Student: The target is an AraC-type arabinose-binding/dimerisation domain-containing protein from Actinomycetes, and the site lies mostly on its loops. The binder is an antibody Fv with heavy (HC) and light (LC) chains, each numbered sequentially.

Target: MKKTIPLDEGTDLVAKKMVGTGGTPFPRHSASHESVLVMVDGSCTITFPHVVRELQTGDTFIVPAHEVHQVVGTPDFAAVHVMPKNIRFAFTA

Starting binder: VH: EVQLVESGGGLVQPGRSLRLSCTASGFTFSDYLMDWVRQAPGKGLEWVAEIQHEDYDYHTEYAESVKGRFTISRDDSKSIVYLQMNSLRTEDTALYYCTREQTVFSDGKFYQLMDVWGKGTTVTVSS VL: DIQMTQSPSSVSASVGDRVTITCRASQSISSFLNWYQQKPGKAPKLLIYKASSLHSGVPSRFSGSGSGTDFTLTISSLQPEDFASYFCQQSYSVPLTFGGGTKVEME

Backbone model:
């Protein structure tokens, strides 16, 4: 299971909760701006074209702009994802 | 052959509504990000809205000038993208194009480009 | 929002001329820049994506260059079918924005 749940929105920023269970992958994508991922439960990997990062509860990670990546729980995670409101996501066709 | 055909334009009074349709053929419609782009008479191009495919929950984005008034939607079973235009204003007068965005993966990045355009449908908002 | 400033707004040229059109972004957009051609009464047509990559079927006399904020479209030897308007467009972030256009017309 994968879910993205709206949390809050300000003038410049949006916060969302990501929840993944059973190792279900989130879609591979990139974003126009940096964002902040804060691990609040479980663990996950974030895979970039040339590197894999492992994240644990309590970790804070800056997701680079325009770098294609994929997040997968190992096997379950929850995280808060904070991003600019004008962020644009790119996905595979 | 890849085609996009818009319809639903017309002459309407300010404050009224119109719904534009764009029928796609010749490609797997459900795999593509779709946009609306408009061009006022004698003017340049203005992006209006975009809608993602199902894998991203049909996520939508809007130009500030139309946000809250226009709604983009799609029906993948019919290969149609819609633009519901409410509370129309005279400045919404334009030729409205439907576009398909292609994604190219290069150097670890996704590049998006509008590779197919329809012929457009004219919306005239006048009292 | 990212403003795209295109110059010149028009150019008068003859067949065989080299034509250069510039596009400047109000902030860095890396190479997320596309060029479109629009003939009178017709829909726009993609020429170049990723600043410098030619779209399928586009003649090699068209070329694009630049990265960051400054971009150029060049037509190395203008042909009769190249008299048209040209638009740059950033695909870096929403809202997507176009330059104001450059009309290339016969002298």
């Amino acid at each position: 299971m994968k879910k993205t749940i709206p949390l809050d929105e300000g003038t410049d920023l949006v916060a969302k909760k990501m929840v993944g269970t059973g190792g279900t992958p989130f879609p591979r994508h990139s974003a126009s701006h940096e964002s902040v991922l804060v691990m609040v439960d479980g663990s996950c990997t974030i895979t970039f074209p040339h590197v894999v990062r492992e994240l644990q509860t309590g970790d804070t990670f800056i997701v680079p702009a325009h770098e294609v990546h994929q997040v997968v729980g190992t096997p379950d995670f929850a995280a808060v994802h904070v991003m600019p409101k004008n962020i644009r996501f790119a996905f595979t066709a | 052959e890849v085609q996009l055909v818009e319809s639903g334009g017309g002459l309407v009074q300010p404050g009224r509504s119109l719904r534009l349709s764009c029928t796609a053929s010749g490609f797997t419609f459900s795999d593509y990000l779709m946009d609306w782009v408009r061009q006022a008479p004698g003017k340049g191009l203005e992006w209006v809205a975009e809608i993602q495919h199902e894998d991203y929950d049909y996520h939508t984005e809007y130009a500030e000038s139309v946000k809250g008034r226009f709604t983009i939607s799609r029906d993948d079973s019919k290969s149609i993208v819609y633009l519901q235009m409410n509370s129309l204003r005279t400045e919404d007068t334009a030729l409205y194009y439907c576009t398909r965005e292609q994604t190219v993966f290069s150097d670890g990045k996704f590049y998006q480009l509008m590779d197919v355009w329809g012929k457009g449908t004219t919306v005239t908002v006048s009292s | 929002d990212i403003q795209m400033t295109q110059s010149p707004s028009s150019v008068s040229a003859s067949v065989g001329d080299r034509v250069t059109i510039t596009c400047r972004a109000s902030q860095s957009i890396s190479s997320f820049l596309n060029w479109y051609q629009q003939k009178p009464g017709k829909a726009p047509k993609l020429l170049i994506y990723k600043a410098s990559s030619l779209h399928s079927g586009v003649p090699s006399r068209f070329s694009g260059s630049g990265s960051g904020t400054d971009f150029t479209l060049t037509i190395s030897s203008l042909q009769p079918e190249d008299f048209a308007s040209y638009f740059c467009q950033q695909s870096y972030s929403v809202p997507l924005t176009f330059g104001g256009g450059t009309k290339v017309e016969m002298e």

Tutor: All the structures and binding effects we discuss are predicted, and none is measured. At the start, HC Glu50 and Glu101 form salt bridges with target Arg88, several HC residues surround target Phe91, and the LC lies against target His66.

Student: Should I prioritize LC p.Phe32Leu when choosing which binders to make?

Tutor: No, predicted binding falls sharply from the start. LC Phe32 rests against target His66, and leucine keeps the hydrophobicity but gives up the flat ring. That ring may matter, though the modelled complex is too uncertain to show what leucine does.

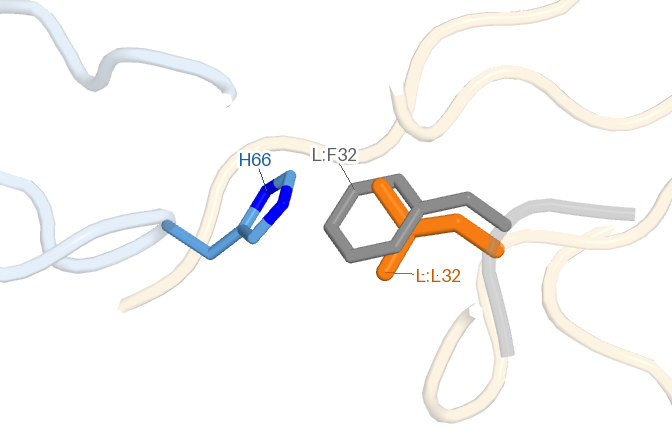
LC p.Phe32Leu is shown by target His66, with the old side chain gray, the new one orange and the target blue. The close-ups each come from a single predicted structure, whose polar contacts are dashed; the discussion ignores those that don't recur across predictions.

Student: Is HC p.Tyr56Arg/LC p.Ser91Glu predicted to bind the target more strongly?

Tutor: No, it appears to bind more weakly than the start. HC Tyr56 touches target Pro27, His29 and Phe91 and hydrogen-bonds to that histidine, while the LC Ser91 backbone bonds to target Arg88. Arginine may suit the largely nonpolar patch poorly, but this design has no reliable placement, and neither swap can be blamed alone.

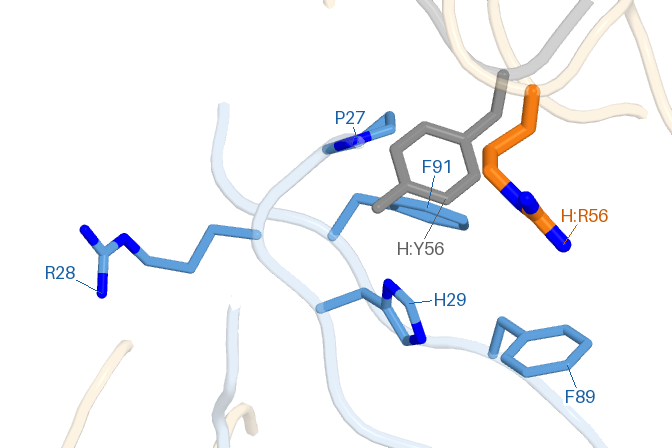
HC p.Tyr56Arg is shown with target Pro27, Arg28, His29, Phe89 and Phe91.

Student: Does HC p.Tyr56Met/HC p.Phe105Glu hurt binding?

Tutor: No, it helps predicted binding greatly and becomes the best design so far. HC Met56 lies against target Phe89 and Phe91, giving up tyrosine's contacts with target Pro27 and His29. HC Glu105 trades phenylalanine's contact with target Val68 for a salt bridge to target Arg28. Some packing by HC Gln52, Lys109 and Phe110 is lost. A flexible hydrophobic chain among rings and a new charge pair both plausibly help, but their shares are not separable here.

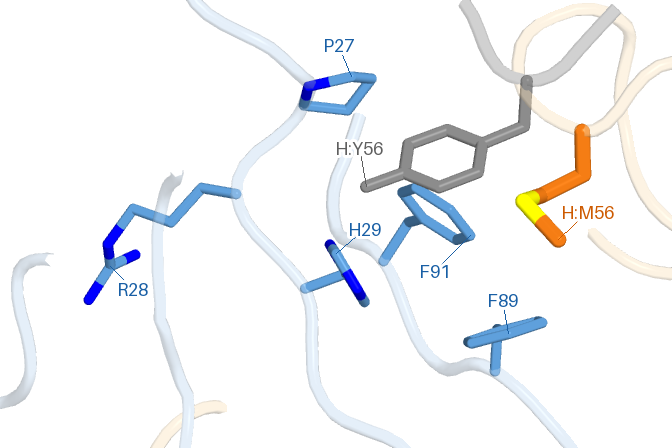
HC p.Tyr56Met is shown with target Pro27, Arg28, His29, Phe89 and Phe91.

Student: With both swaps kept, does adding HC p.Gln112Trp give tighter binding?

Tutor: No, modelled binding is weaker. HC Gln112 hydrogen-bonds to target Arg88 and touches target Ala90. Tryptophan touches both without that bond. The LC Ser91 bond to target Arg88 and HC Thr103 packing against target Phe91 also go, although HC Glu61 reaches target Asn86. The bulky ring probably disturbs the polar network around the arginine.

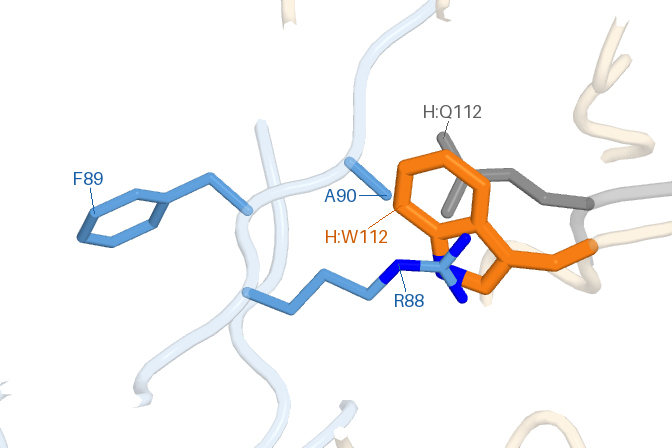
HC p.Gln112Trp is shown with target Arg88, Phe89 and Ala90.

Student: Should I prioritize HC p.Asp31Met/LC p.Tyr92Thr?

Tutor: No, expected binding falls. HC residue 31 touches target Ala93 either way. In the best design so far, LC Tyr92 lies against target His66 and bonds to it through its own backbone, whereas threonine only grazes target Ser32, His66 and Arg88. That loss is the likelier cause, even though HC Lys109 regains contact with target His66.

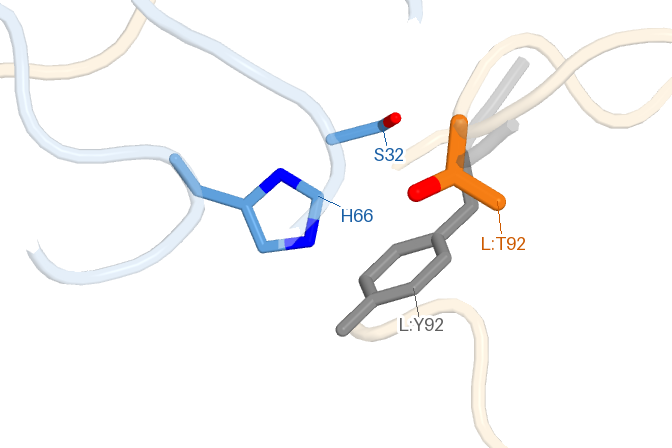
LC p.Tyr92Thr is shown with target Ser32 and His66.

Student: Is HC p.His53Tyr/HC p.Thr103Asn predicted to bind more strongly?

Tutor: No, it is predicted to bind more weakly. Either ring at HC 53 meets target Phe91. HC Asn103 keeps threonine's hydrogen bond to the target Phe91 backbone but loses its packing against target Phe91 and Thr92, and the LC Ser91 bond to target Arg88 disappears. Threonine's branched shape may matter, though the paired swap leaves that open.

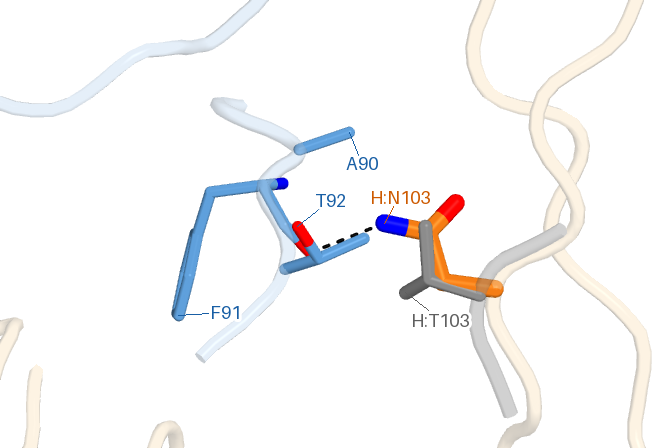
HC p.Thr103Asn is shown with target Ala90, Phe91 and Thr92.

Student: Does HC p.Gln52Thr/LC p.Tyr92Gln hurt binding?

Tutor: Yes, it hurts computed binding. HC Gln52 hydrogen-bonds to the target Phe89 backbone, while the shorter threonine touches target Phe91 instead. LC Gln92 stays against target His66 but lacks the backbone bond that tyrosine makes. Either missing bond could contribute.

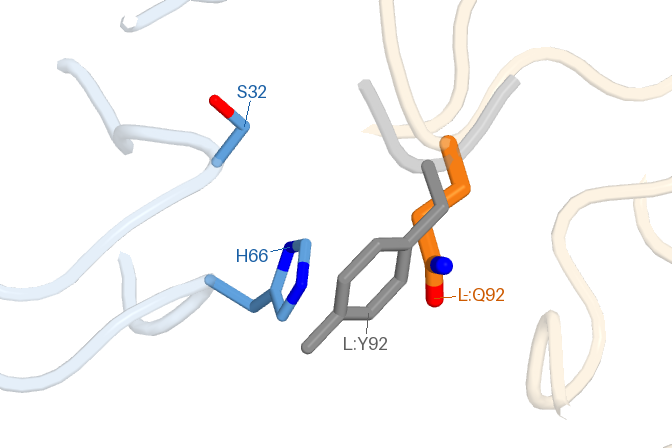
LC p.Tyr92Gln is shown with target Ser32 and His66.

Student: Does HC p.His53Val/LC p.Tyr92Gln bind more tightly than the best design so far?

Tutor: No, predicted binding is essentially unchanged, so neither swap is kept. LC Gln92 again loses the bond to target His66. HC Val53 preserves histidine's contact with target Phe91, and HC Met56 gains target Pro27. This casts suspicion on HC Thr52 in the previous design, unless valine is offsetting a cost of the glutamine here.

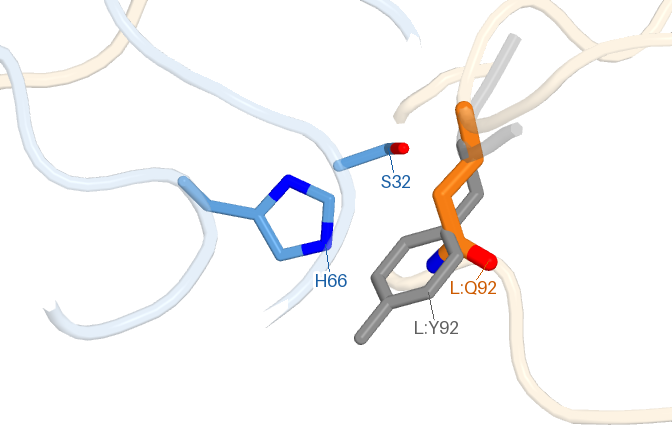
LC p.Tyr92Gln is shown in this design beside target Ser32 and His66.

Student: Should I prioritize HC p.Asp31Met/HC p.Glu105Asp?

Tutor: No, predicted binding drops steeply. HC Met31 still touches target Ala93, but HC Asp105 loses the salt bridge to target Arg28 and finds no lasting partner. Extra packing by HC Met56, Phe110 and Gln112 does not make up for it. Aspartate has the same charge but is one methylene shorter, so reach probably matters, although HC Met31 may share the blame.

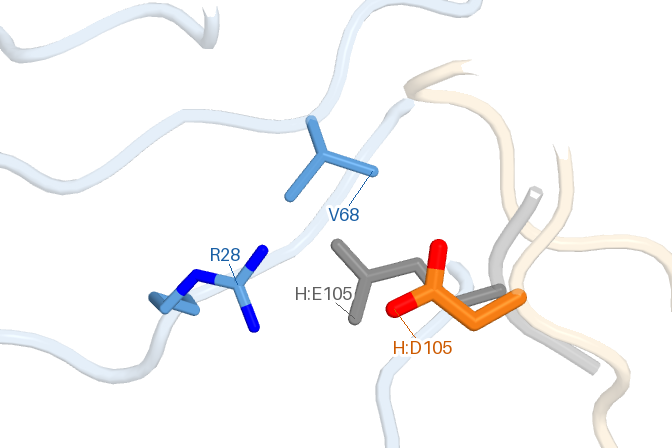
HC p.Glu105Asp is shown with target Arg28 and Val68.

Student: Is HC p.Thr103Val predicted to bind more strongly?

Tutor: No, the prediction is comparable, and threonine stays. Valine has nearly the same shape and keeps the packing against target Phe91 and Thr92, while losing the bond to the target Phe91 backbone. Asparagine does the reverse, which suggests that fit counts for more here than the hydrogen bond.

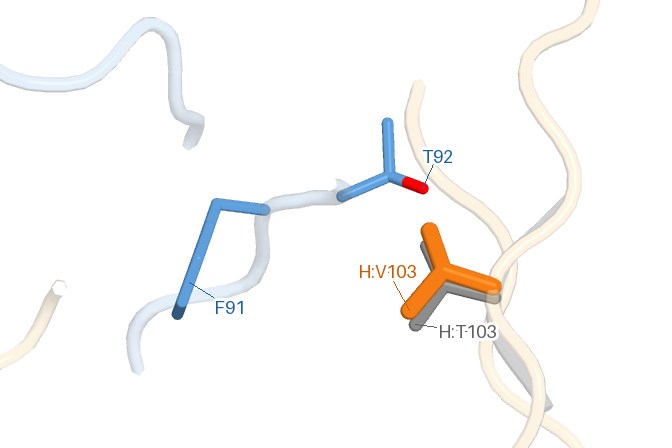
HC p.Thr103Val is shown with target Phe91 and Thr92.

Student: Does HC p.Leu113Tyr/LC p.Ser91Glu hurt binding?

Tutor: No, it helps modelled binding, and this is now the best design so far. LC Glu91 keeps serine's backbone bond to target Arg88 and adds a salt bridge, while HC Gln112 loses its bond to that arginine. HC Met56 gains target Pro27 and His29, and HC His59 meets target Phe89. Neither residue at HC 113 contacts the target consistently, so the new charge pair is the simplest explanation, though tyrosine could act indirectly. The earlier setback with LC Glu91 may therefore reflect its partner, HC Arg56.

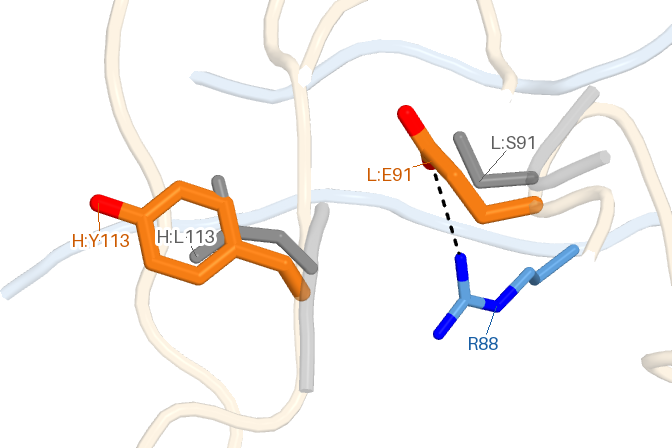
LC p.Ser91Glu/HC p.Leu113Tyr is shown with target Arg88.

Student: Building on that design, does HC p.Gln112Glu bind more tightly?

Tutor: No, expected binding is weaker. Glutamate keeps the contact with target Ala90 and adds a salt bridge to target Arg88. HC His53 gains a bond to the target Phe91 backbone, while HC Thr103 stops packing against that residue. The contacts alone don't explain the decline. With three binder acids already around the arginine, a fourth may bring repulsion and be costly to strip of water.

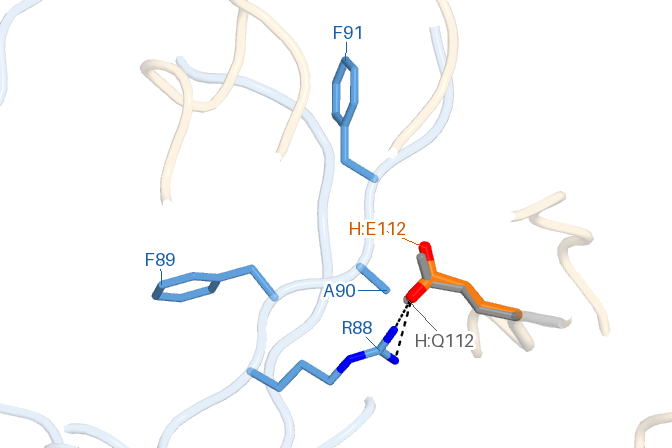
HC p.Gln112Glu is shown with target Arg88, Phe89, Ala90 and Phe91.

Student: Should I prioritize HC p.Met56Tyr/LC p.Ser93Ile?

Tutor: No, computed binding falls a long way. HC Met56 spans target Pro27, His29, Phe89 and Phe91, whereas tyrosine reaches only the first and last. HC His53, Asp55 and His59 also lose their packing, though HC Gln52 and Gln112 regain contacts. LC Ile93 settles against target Ser32 and His33, which serine only brushes. The rigid tyrosine probably fits its loop less well against the target, but a cost from isoleucine cannot be excluded.

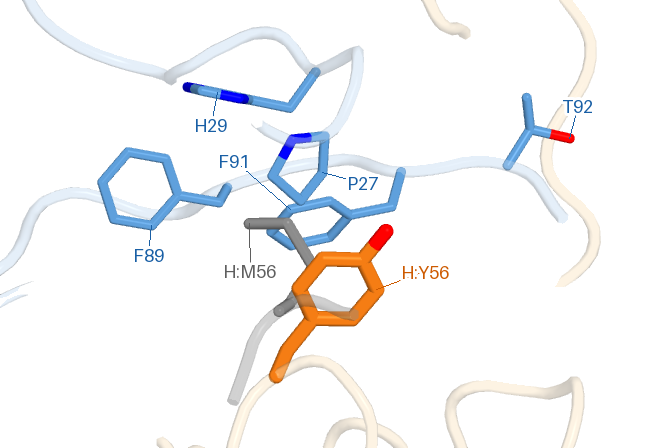
HC p.Met56Tyr is shown with target Pro27, His29, Phe89, Phe91 and Thr92.

Student: Is LC p.Val94Ala predicted to bind more strongly?

Tutor: Yes, the prediction is stronger binding, making it the best design so far. Valine touches target Asn86 and Arg88, and alanine keeps only the arginine. However, HC Glu50 now packs against target Arg88, and HC His59 hydrogen-bonds to the target Ile87 backbone. The smaller side chain may let this stretch of the target settle closer to the HC.

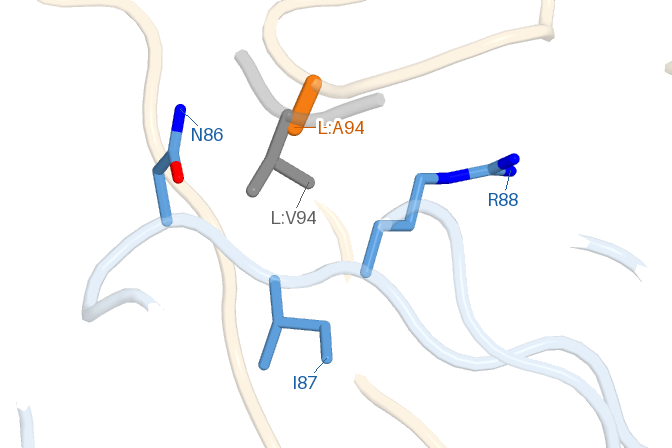
LC p.Val94Ala is shown with target Asn86, Ile87 and Arg88.

Student: With that alanine kept, does HC p.Asp55Tyr hurt binding?

Tutor: Yes, it hurts predicted binding. Tyrosine retains aspartate's contact with target Phe91 and adds target Pro27, and HC Gln112 regains its bond to target Arg88. These gains leave the decline unexplained.

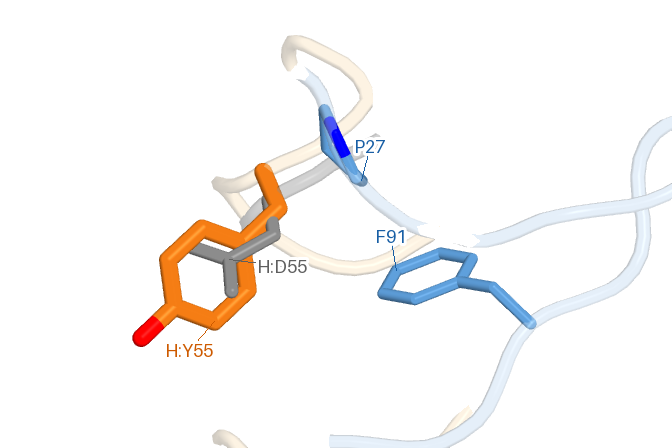
HC p.Asp55Tyr is shown with target Pro27 and Phe91.

Student: Which design ranks highest overall?

Tutor: The one carrying HC p.Tyr56Met/HC p.Phe105Glu/HC p.Leu113Tyr/LC p.Ser91Glu/LC p.Val94Ala. It is predicted to bind far better than the start, and its interface is modelled with confidence.

Its sequence is: VH: EVQLVESGGGLVQPGRSLRLSCTASGFTFSDYLMDWVRQAPGKGLEWVAEIQHEDMDYHTEYAESVKGRFTISRDDSKSIVYLQMNSLRTEDTALYYCTREQTVESDGKFYQYMDVWGKGTTVTVSS VL: DIQMTQSPSSVSASVGDRVTITCRASQSISSFLNWYQQKPGKAPKLLIYKASSLHSGVPSRFSGSGSGTDFTLTISSLQPEDFASYFCQQEYSAPLTFGGGTKVEME

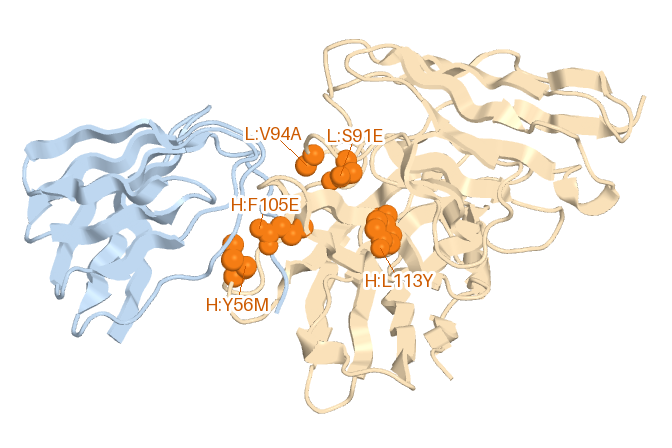
The whole final complex is shown with the target pale blue, the binder pale orange and the side chains that differ from the start as orange spheres.

Student: So what does this target want from a binder?

Tutor: The predictions favor well-placed acids at two target arginines. Target Arg88 pairs with HC Glu50, HC Glu101 and LC Glu91, with a small alanine nearby at LC 94. Target Arg28 pairs with HC Glu105, whose length seems necessary.

Around target Phe89 and Phe91, they favor flexible, hydrophobic methionine at HC 56, glutamine at HC 52 to reach the target backbone, and compact, branched threonine or valine at HC 103. Target His66 appears best served by the rings of LC Phe32 and, less certainly, LC Tyr92. HC Phe110 packs broadly and HC Gly108 pairs backbones with target Val68, though no swap tests either.

They argue against leucine at LC 32, tryptophan or another acid at HC 112, and tyrosine at HC 55. On the weaker evidence of paired swaps, they also discourage arginine or tyrosine at HC 56, aspartate at HC 105 and threonine at LC 92. An added contact, even a salt bridge, is not enough reason to expect tighter binding.